The target is a cyanate lyase C-terminal domain-containing protein from spider mites (Tetranychidae), possibly a single domain of it. Its site comprises the N-terminal tail, the following helix and part of a helix further along the chain.

Target sequence: MRIYSRLFQISSANYARQIMSNQFIKAKESKGLTYQQMAQLLSVNKVWLTSVLHGQNCCDIQLAHRICDTLGISHEYANELTSIPLRGNQNIINDPLIYRFNELFKVYGSSLRGIIHEEFGDGIMSAIDCKIDVTKNEQSRVILRIDGKFLPYYKGQLD

The starting design is a 63-residue, three-helix minibinder: DEEVEEALAELIEFVEALDNGEADDDEAEKFYDKLAKKYSPMAFYKALKLFQPYVQEKNQERQ

Predicted structure:
Amino acid sequence: MRIYSRLFQISSANYARQIMSNQFIKAKESKGLTYQQMAQLLSVNKVWLTSVLHGQNCCDIQLAHRICDTLGISHEYANELTSIPLRGNQNIINDPLIYRFNELFKVYGSSLRGIIHEEFGDGIMSAIDCKIDVTKNEQSRVILRIDGKFLPYYKGQLD
Amino acid sequence: DEEVEEALAELIEFVEALDNGEADDDEAEKFYDKLAKKYSPMAFYKALKLFQPYVQEKNQERQ
Repeated sequence: MRIYSRLFQISSANYARQIMSNQFIKAKESKGLTYQQMAQLLSVNKVWLTSVLHGQNCCDIQLAHRICDTLGISHEYANELTSIPLRGNQNIINDPLIYRFNELFKVYGSSLRGIIHEEFGDGIMSAIDCKIDVTKNEQSRVILRIDGKFLPYYKGQLD
Repeated sequence: DEEVEEALAELIEFVEALDNGEADDDEAEKFYDKLAKKYSPMAFYKALKLFQPYVQEKNQERQ
């Protein structure tokens, strides 16, 4: 069985993707581009595009080439943006900004659950069919909008 | 590039140690972290890209 070689190969691909994500982010910073400016230039959702640059989503080759052009990076690296990534960054959970979102769900989770079940029924909100927006209002408050598909739980049907 | 070749040689040596039972999966993450500190990011990236086909060919030979 080739279990060891396969696990090592999966890890090597993840490290390569991580290295290139860091290079894309460094190129953005060097050009003084914001995520907002890139999203507008490329006509895509800001949070989604940021997740592609951070190695948590992938895009088609046409958009990958446009990202490379925007950042002054050779197209030979575009395929790193198209590969299905290993999702989930455990280290970010401890960042103070992100930790407070976790605290928010600990405090208000039962309230959100109660309201959603009452209004939608027994199910969940998708984190895959989901659009996220981050904006700043006139009082400099952080506005986070999460727009996700409601998914009912399976009810035991055979078909 | 000589740095790429050195990094690739270390990657090959480690996978051969895994094959021979001289290393185990628990050591792989520490090994990658060590190489990431030892080599420039782009040299390590290039070595990883060259390394991937090597592992696939090695797996084919072991059928």

Every structure and effect described here is predicted, and none rests on binding measurements. Each mutant is made from, and compared with, the best design so far, called the baseline. Replacements are always in the binder.

## Positions 18 and 48

Replacing L with M at position 18 and L with Y at position 48 brings a large predicted loss in complex formation. In the baseline, L18 in helix 1 touches target F8, and L48 in helix 3 lies against target S12, Y15 and A16. The mutant cannot be placed reliably. Tyrosine may crowd the target helix, though either replacement could be responsible.

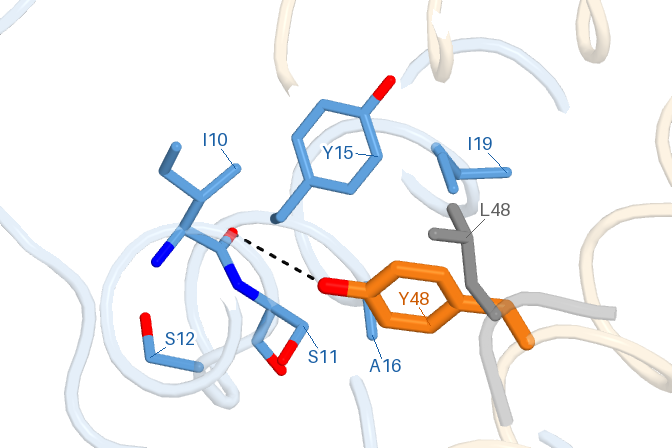
L to Y at position 48 near target S12, Y15 and A16, with the old side chain gray, the new one orange and target residues blue. These views use one predicted model apiece and draw its polar contacts as dashes; the description keeps to bonds found in a majority of the models.

## Positions 32, 41 and 61

With Y to F at position 32, P to A at 41 and E to Q at 61, predicted binding is essentially unchanged. In helix 2, F32 gives up tyrosine's hydrogen bonds to the backbone of target F8 and S12 but still covers target F8, S11, S12 and Y15. The ring seems to matter more than its hydroxyl. The other positions make little or no contact.

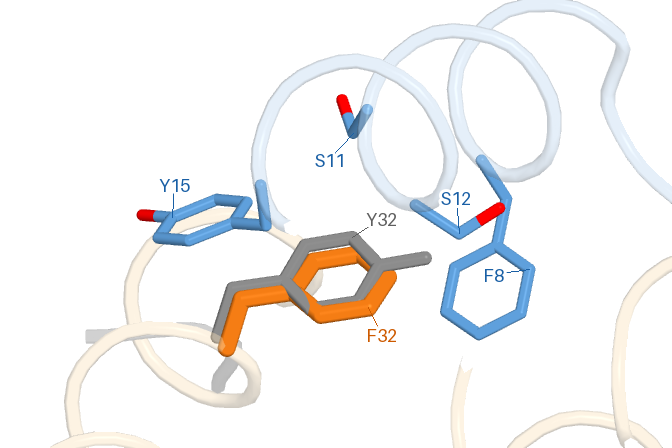
Y to F at position 32, with target F8, S11, S12 and Y15.

## Positions 19 and 62

The mutant with D to Y at position 19 and R to D at 62 is expected to bind about as strongly as the baseline. Y19 newly reaches target R2 and Y4, while position 62 nearly lets go of target R2. These changes may cancel, or both may be minor.

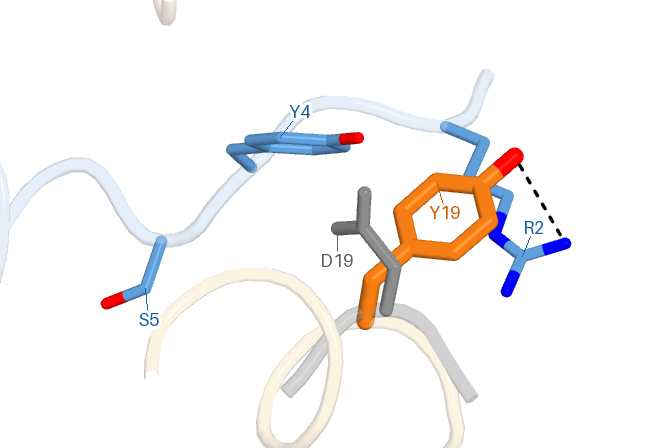
D to Y at position 19, with target R2, Y4 and S5.

## Positions 44, 45 and 49

With F to Y at position 44, Y to L at 45 and K to R at 49, predicted binding suffers badly, and no dependable arrangement emerges. In the baseline, F44 touches target I19, Y45 spans target A16, I19, M20 and Y77, and Y45 and K49 make a hydrogen bond and a salt bridge, respectively, with target E80. Leucine lacks tyrosine's reach and hydroxyl, making it a plausible but unproven cause.

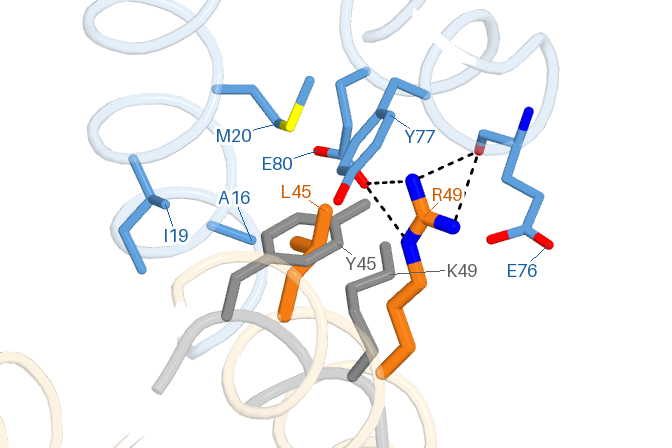
Y to L at position 45 and K to R at 49, with target A16, I19, M20, Y77 and E80.

## Positions 32, 52 and 62

Y to H at position 32, Q to N at 52 and R to N at 62 make no appreciable difference to predicted complex formation. Histidine, another flat ring, covers the same target residues as tyrosine and hydrogen-bonds to target S12. N52 and N62 only graze the surface.

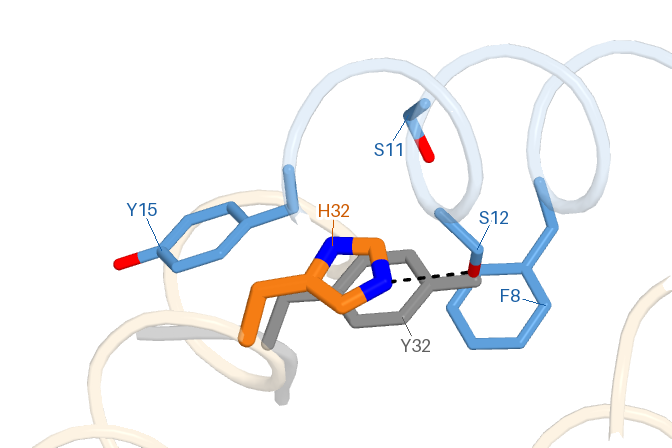
Y to H at position 32, with target F8, S11, S12 and Y15.

## Positions 32 and 45

Y to L at position 32 with Y to A at 45 weakens predicted binding. The binder shifts: L32 meets target L7, I10 and S11, A45 retains only target A16 and M20, and binder F14, L18 and A28 leave target F8. The lost rings probably helped hold the binder in register, though their contributions cannot be separated.

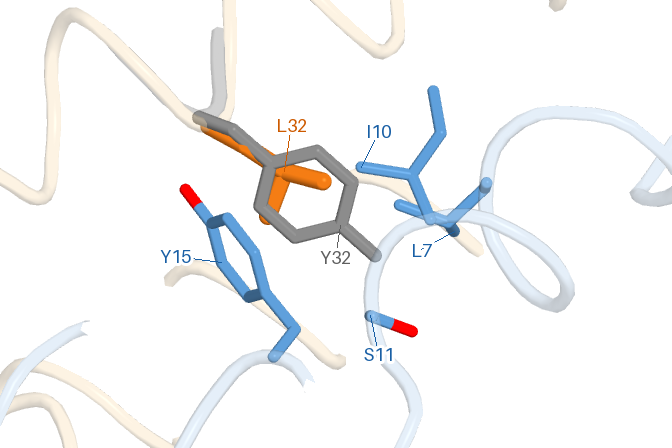
Y to L at position 32, with the old binder overlaid on the new pose beside target L7, I10, S11 and Y15.

## Positions 14, 33 and 56

The mutant with F to I at position 14, D to V at 33 and Q to N at 56 is predicted to bind more weakly. I14 still touches target F8, and N56 brushes target Q9. V33 cannot hydrogen-bond to target Y15, although binder E29 takes over that role, and binder Y32 loses its bond to the backbone of target S12. The contacts offer no clear cause.

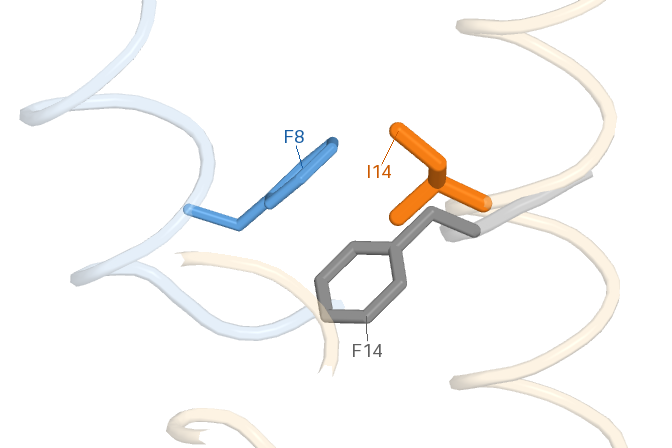
F to I at position 14, with target F8.

## Positions 51 and 60

With F to R at position 51 and Q to A at 60, modelled binding suffers. Position 60 stays clear of the target. R51 keeps contact with target F8 and trades packing against target S12 for a hydrogen bond. That bond probably cannot repay the cost of putting a charge in place of a ring beside a hydrophobic residue.

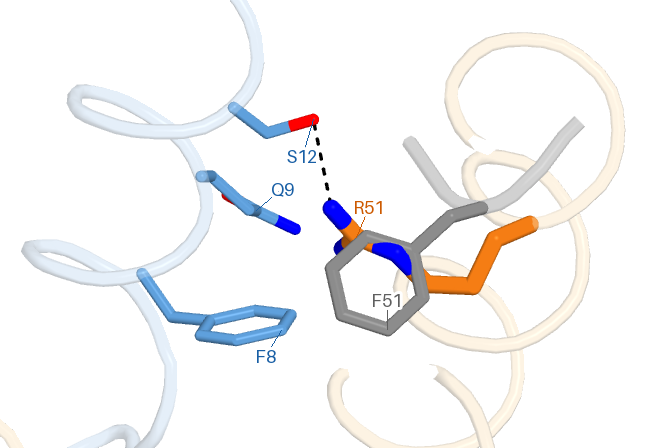
F to R at position 51, with target F8, Q9 and S12.

## Positions 32 and 62

Y to F at position 32 with R to N at 62 makes little difference to the predicted complex formation. F32 again preserves the packing without the hydrogen bonds, while position 62 moves from target R2 to I3.

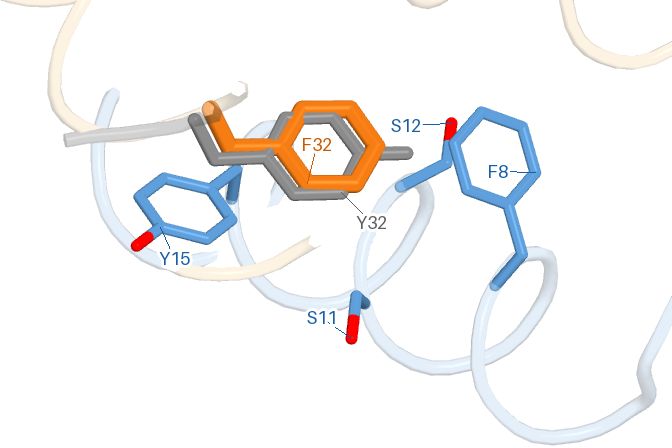
Y to F at position 32, with target F8, S11, S12 and Y15.

## Position 19

D to G at position 19 leaves predicted binding about level with the baseline. Neither residue holds a steady contact, which is probably why the side chain can go.

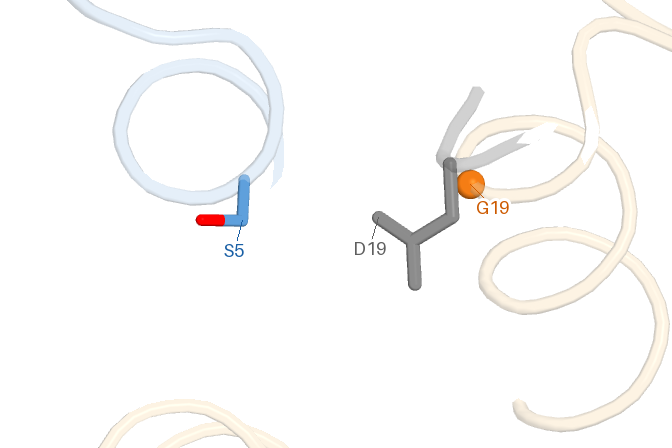
D to G at position 19, with target S5.

## Position 52

The mutant with Q to V at position 52 is predicted to bind more strongly and becomes the baseline. Glutamine only skims the target helix, whereas valine settles against target S12 and A13. A compact nonpolar group apparently suits these small residues better than the polar amide of Q or N. Elsewhere, binder E16 reaches target Y4, and binder Y32 adds hydrogen bonds to target S11 and S12.

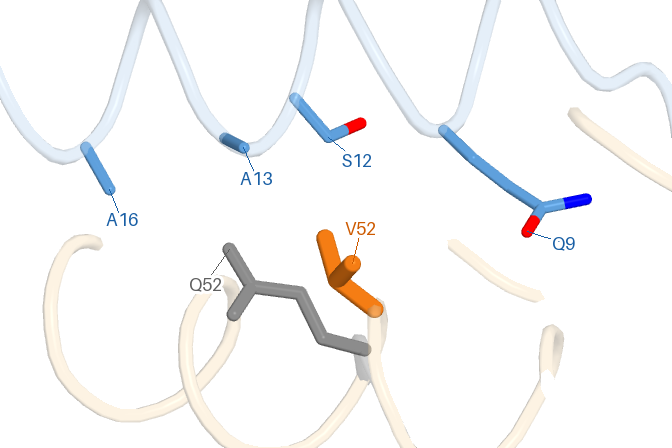
Q to V at position 52, with target Q9, S12, A13 and A16.

## Positions 18, 19 and 45

With L to E at position 18, D to R at 19 and Y to A at 45, predicted binding suffers severely, leaving no trustworthy model of the complex. The mutant puts a charge where leucine met target F8, brings a positive residue near target R2, and removes the ring that reached target Y77 and E80. Any of these could contribute.

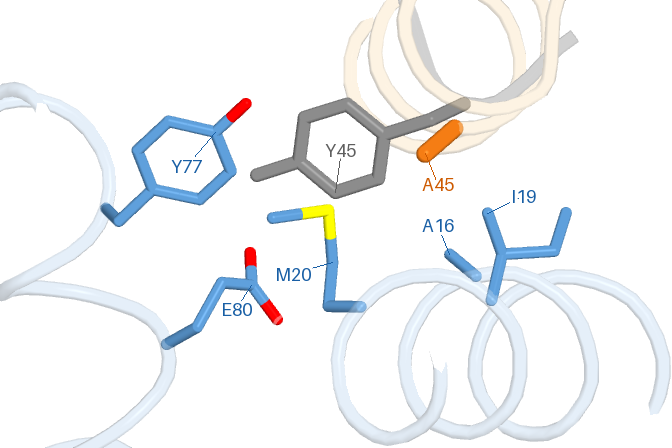
Y to A at position 45, with target A16, I19, M20, Y77 and E80.

## Positions 23 and 32

A to P at position 23 with Y to F at 32 gives a predicted gain in complex formation, and both are carried forward. Unlike alanine, P23, in the loop after helix 1, touches target F8, and neighboring E22 now engages target S5 and L7. F32 keeps its packing but loses the hydrogen bonds. Proline may stiffen the loop helpfully, although it is never tested alone.

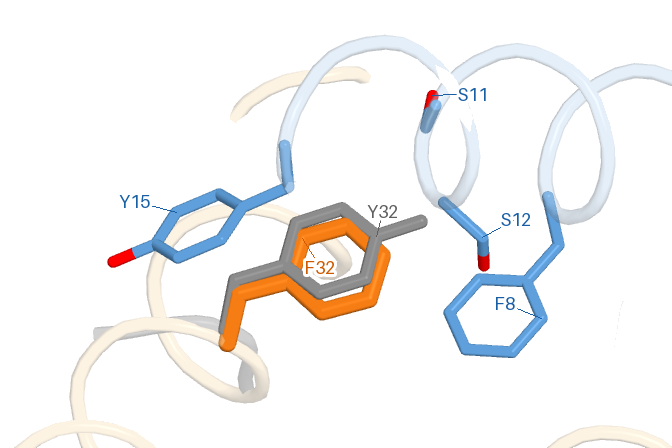
Y to F at position 32, with target F8, S11, S12 and Y15.

## Positions 40, 56 and 62

With S to E at position 40, Q to D at 56 and R to A at 62, predicted binding improves, and this mutant becomes the baseline. D56 hydrogen-bonds to target Q9, which glutamine merely touched, and the backbone of binder V52 bonds to it too. Loop residue E40 makes no steady contact, and A62 loosens the hold on target M1. Better pairing with target Q9 is one possible explanation, but no replacement is isolated.

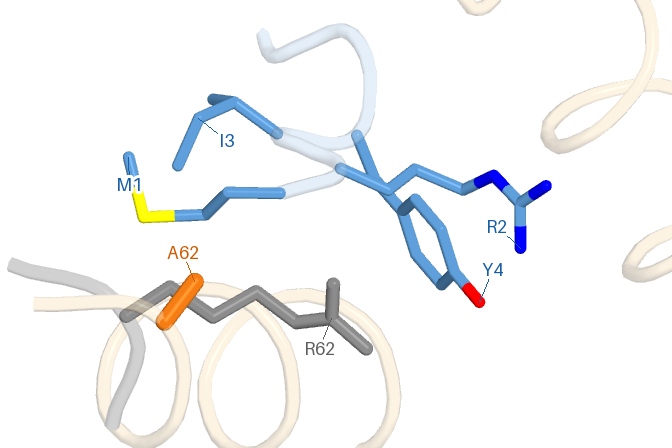
R to A at position 62, with target M1, R2, I3 and Y4.

## Position 16

The mutant with E to D at position 16 is expected to bind about as well as the baseline. The shorter acid in helix 1 loses the salt bridge to target R2 but keeps its packing and hydrogen bond with target Y4, so the bridge appears dispensable.

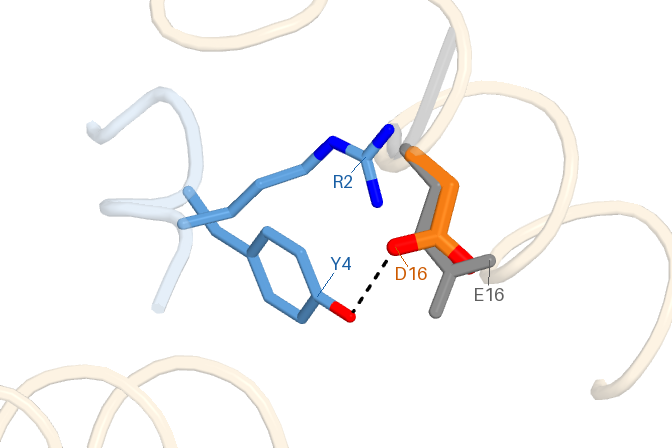
E to D at position 16, with target R2 and Y4.

## Positions 33 and 62

With D to E at position 33 and A to G at 62, predicted binding is largely unaffected. E33 loses the hydrogen bond to target Y15, and G62 just brushes target M1. This suggests that the lost bond alone does not explain the earlier V33 mutant.

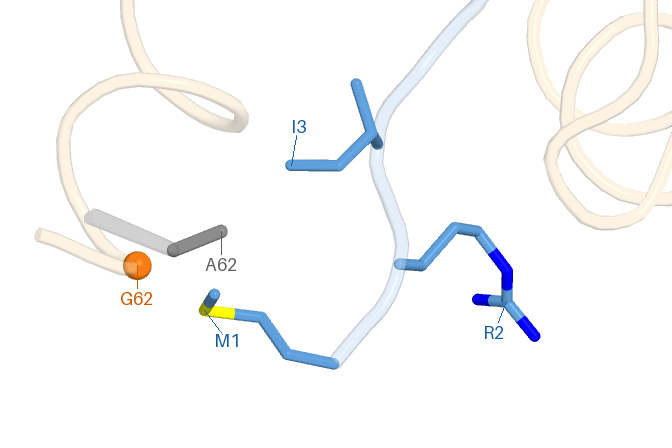
A to G at position 62, with target M1, R2 and I3.

## Position 44

F to L at position 44 makes no real difference to predicted complex formation. Leucine still lies against target Y15 and I19, although binder D33 and A36 lose their contacts with target Y15. Nonpolar bulk seems sufficient here.

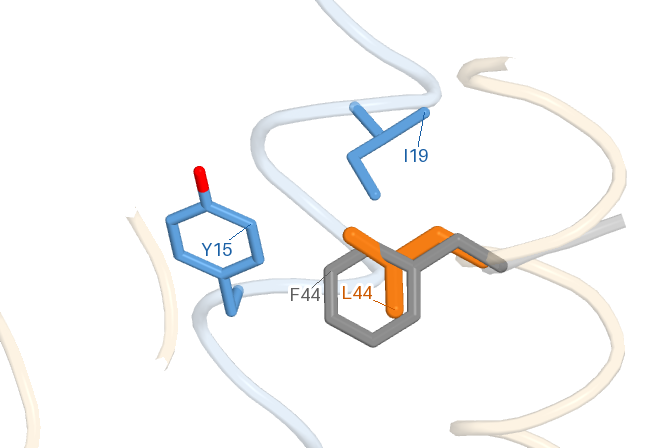
F to L at position 44, with target Y15 and I19.

## Positions 22 and 58

E to K at position 22 with K to L at 58 greatly weakens predicted binding. E22 had hydrogen-bonded to target S5 and touched target L7, while K58 lay against target Y4. Neither new residue holds a contact, and binder L11 and Y54 lose target F8 and Y4, respectively. The grip around the target's tail apparently loosens, through either replacement or both.

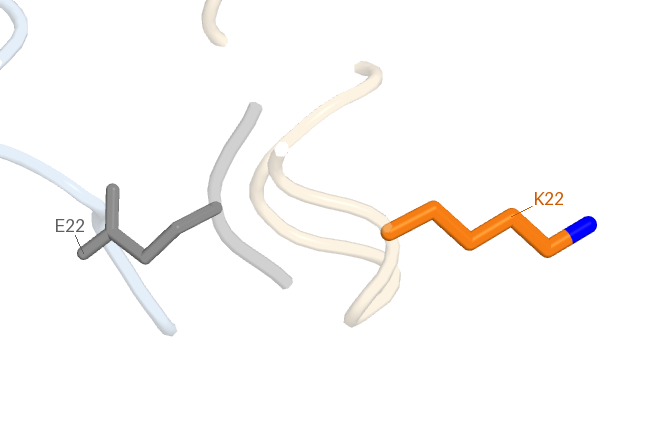
E to K at position 22, with the old binder overlaid on the new pose and no target residue close enough to draw.

## What the predictions favor

The best design carries P23, F32, E40, V52, D56 and A62. It is predicted to bind far better than the starting design, through a confidently modelled interface.

Final sequence: DEEVEEALAELIEFVEALDNGEPDDDEAEKFFDKLAKKYEPMAFYKALKLFVPYVDEKNQEAQ

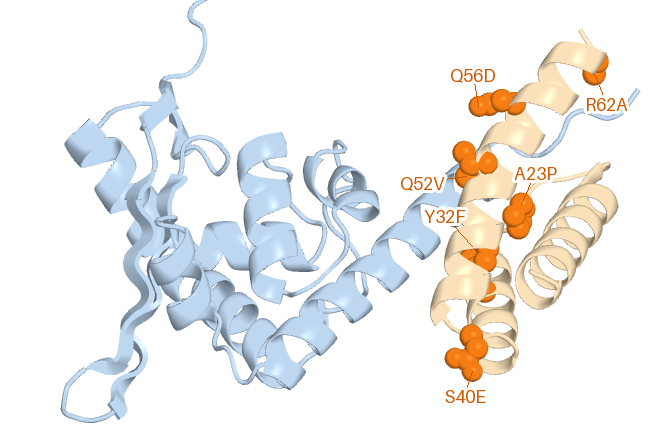
The final complex, with the target pale blue, the binder pale orange and side chains that differ from the start as orange spheres.

The predictions favor a nonpolar enclosure for target F8, built from binder L11, F14, V15, P23, A28, F31, F32 and F51. Along the target helix, they favor a ring at binder position 32 (Y, F or H), F or L at 44, leucine at 48 and compact valine at 52. Binder Y45 covers the patch around target M20 and Y77 and joins K49 in pairing with target E80. Near the tail, the favored design pairs binder E22 with target S5, D56 with target Q9 and K58 with target Y4. Binder positions 19 and 62 accept varied side chains.

The changes to avoid, all inferred from mutants with several replacements, are shrinking binder Y45, removing the ring at 14 or 32, enlarging L48, placing charge at 18 or 51, and replacing E22 and K58 together. Across these models, preserving close packing generally appears to matter more than keeping any single hydrogen bond or salt bridge.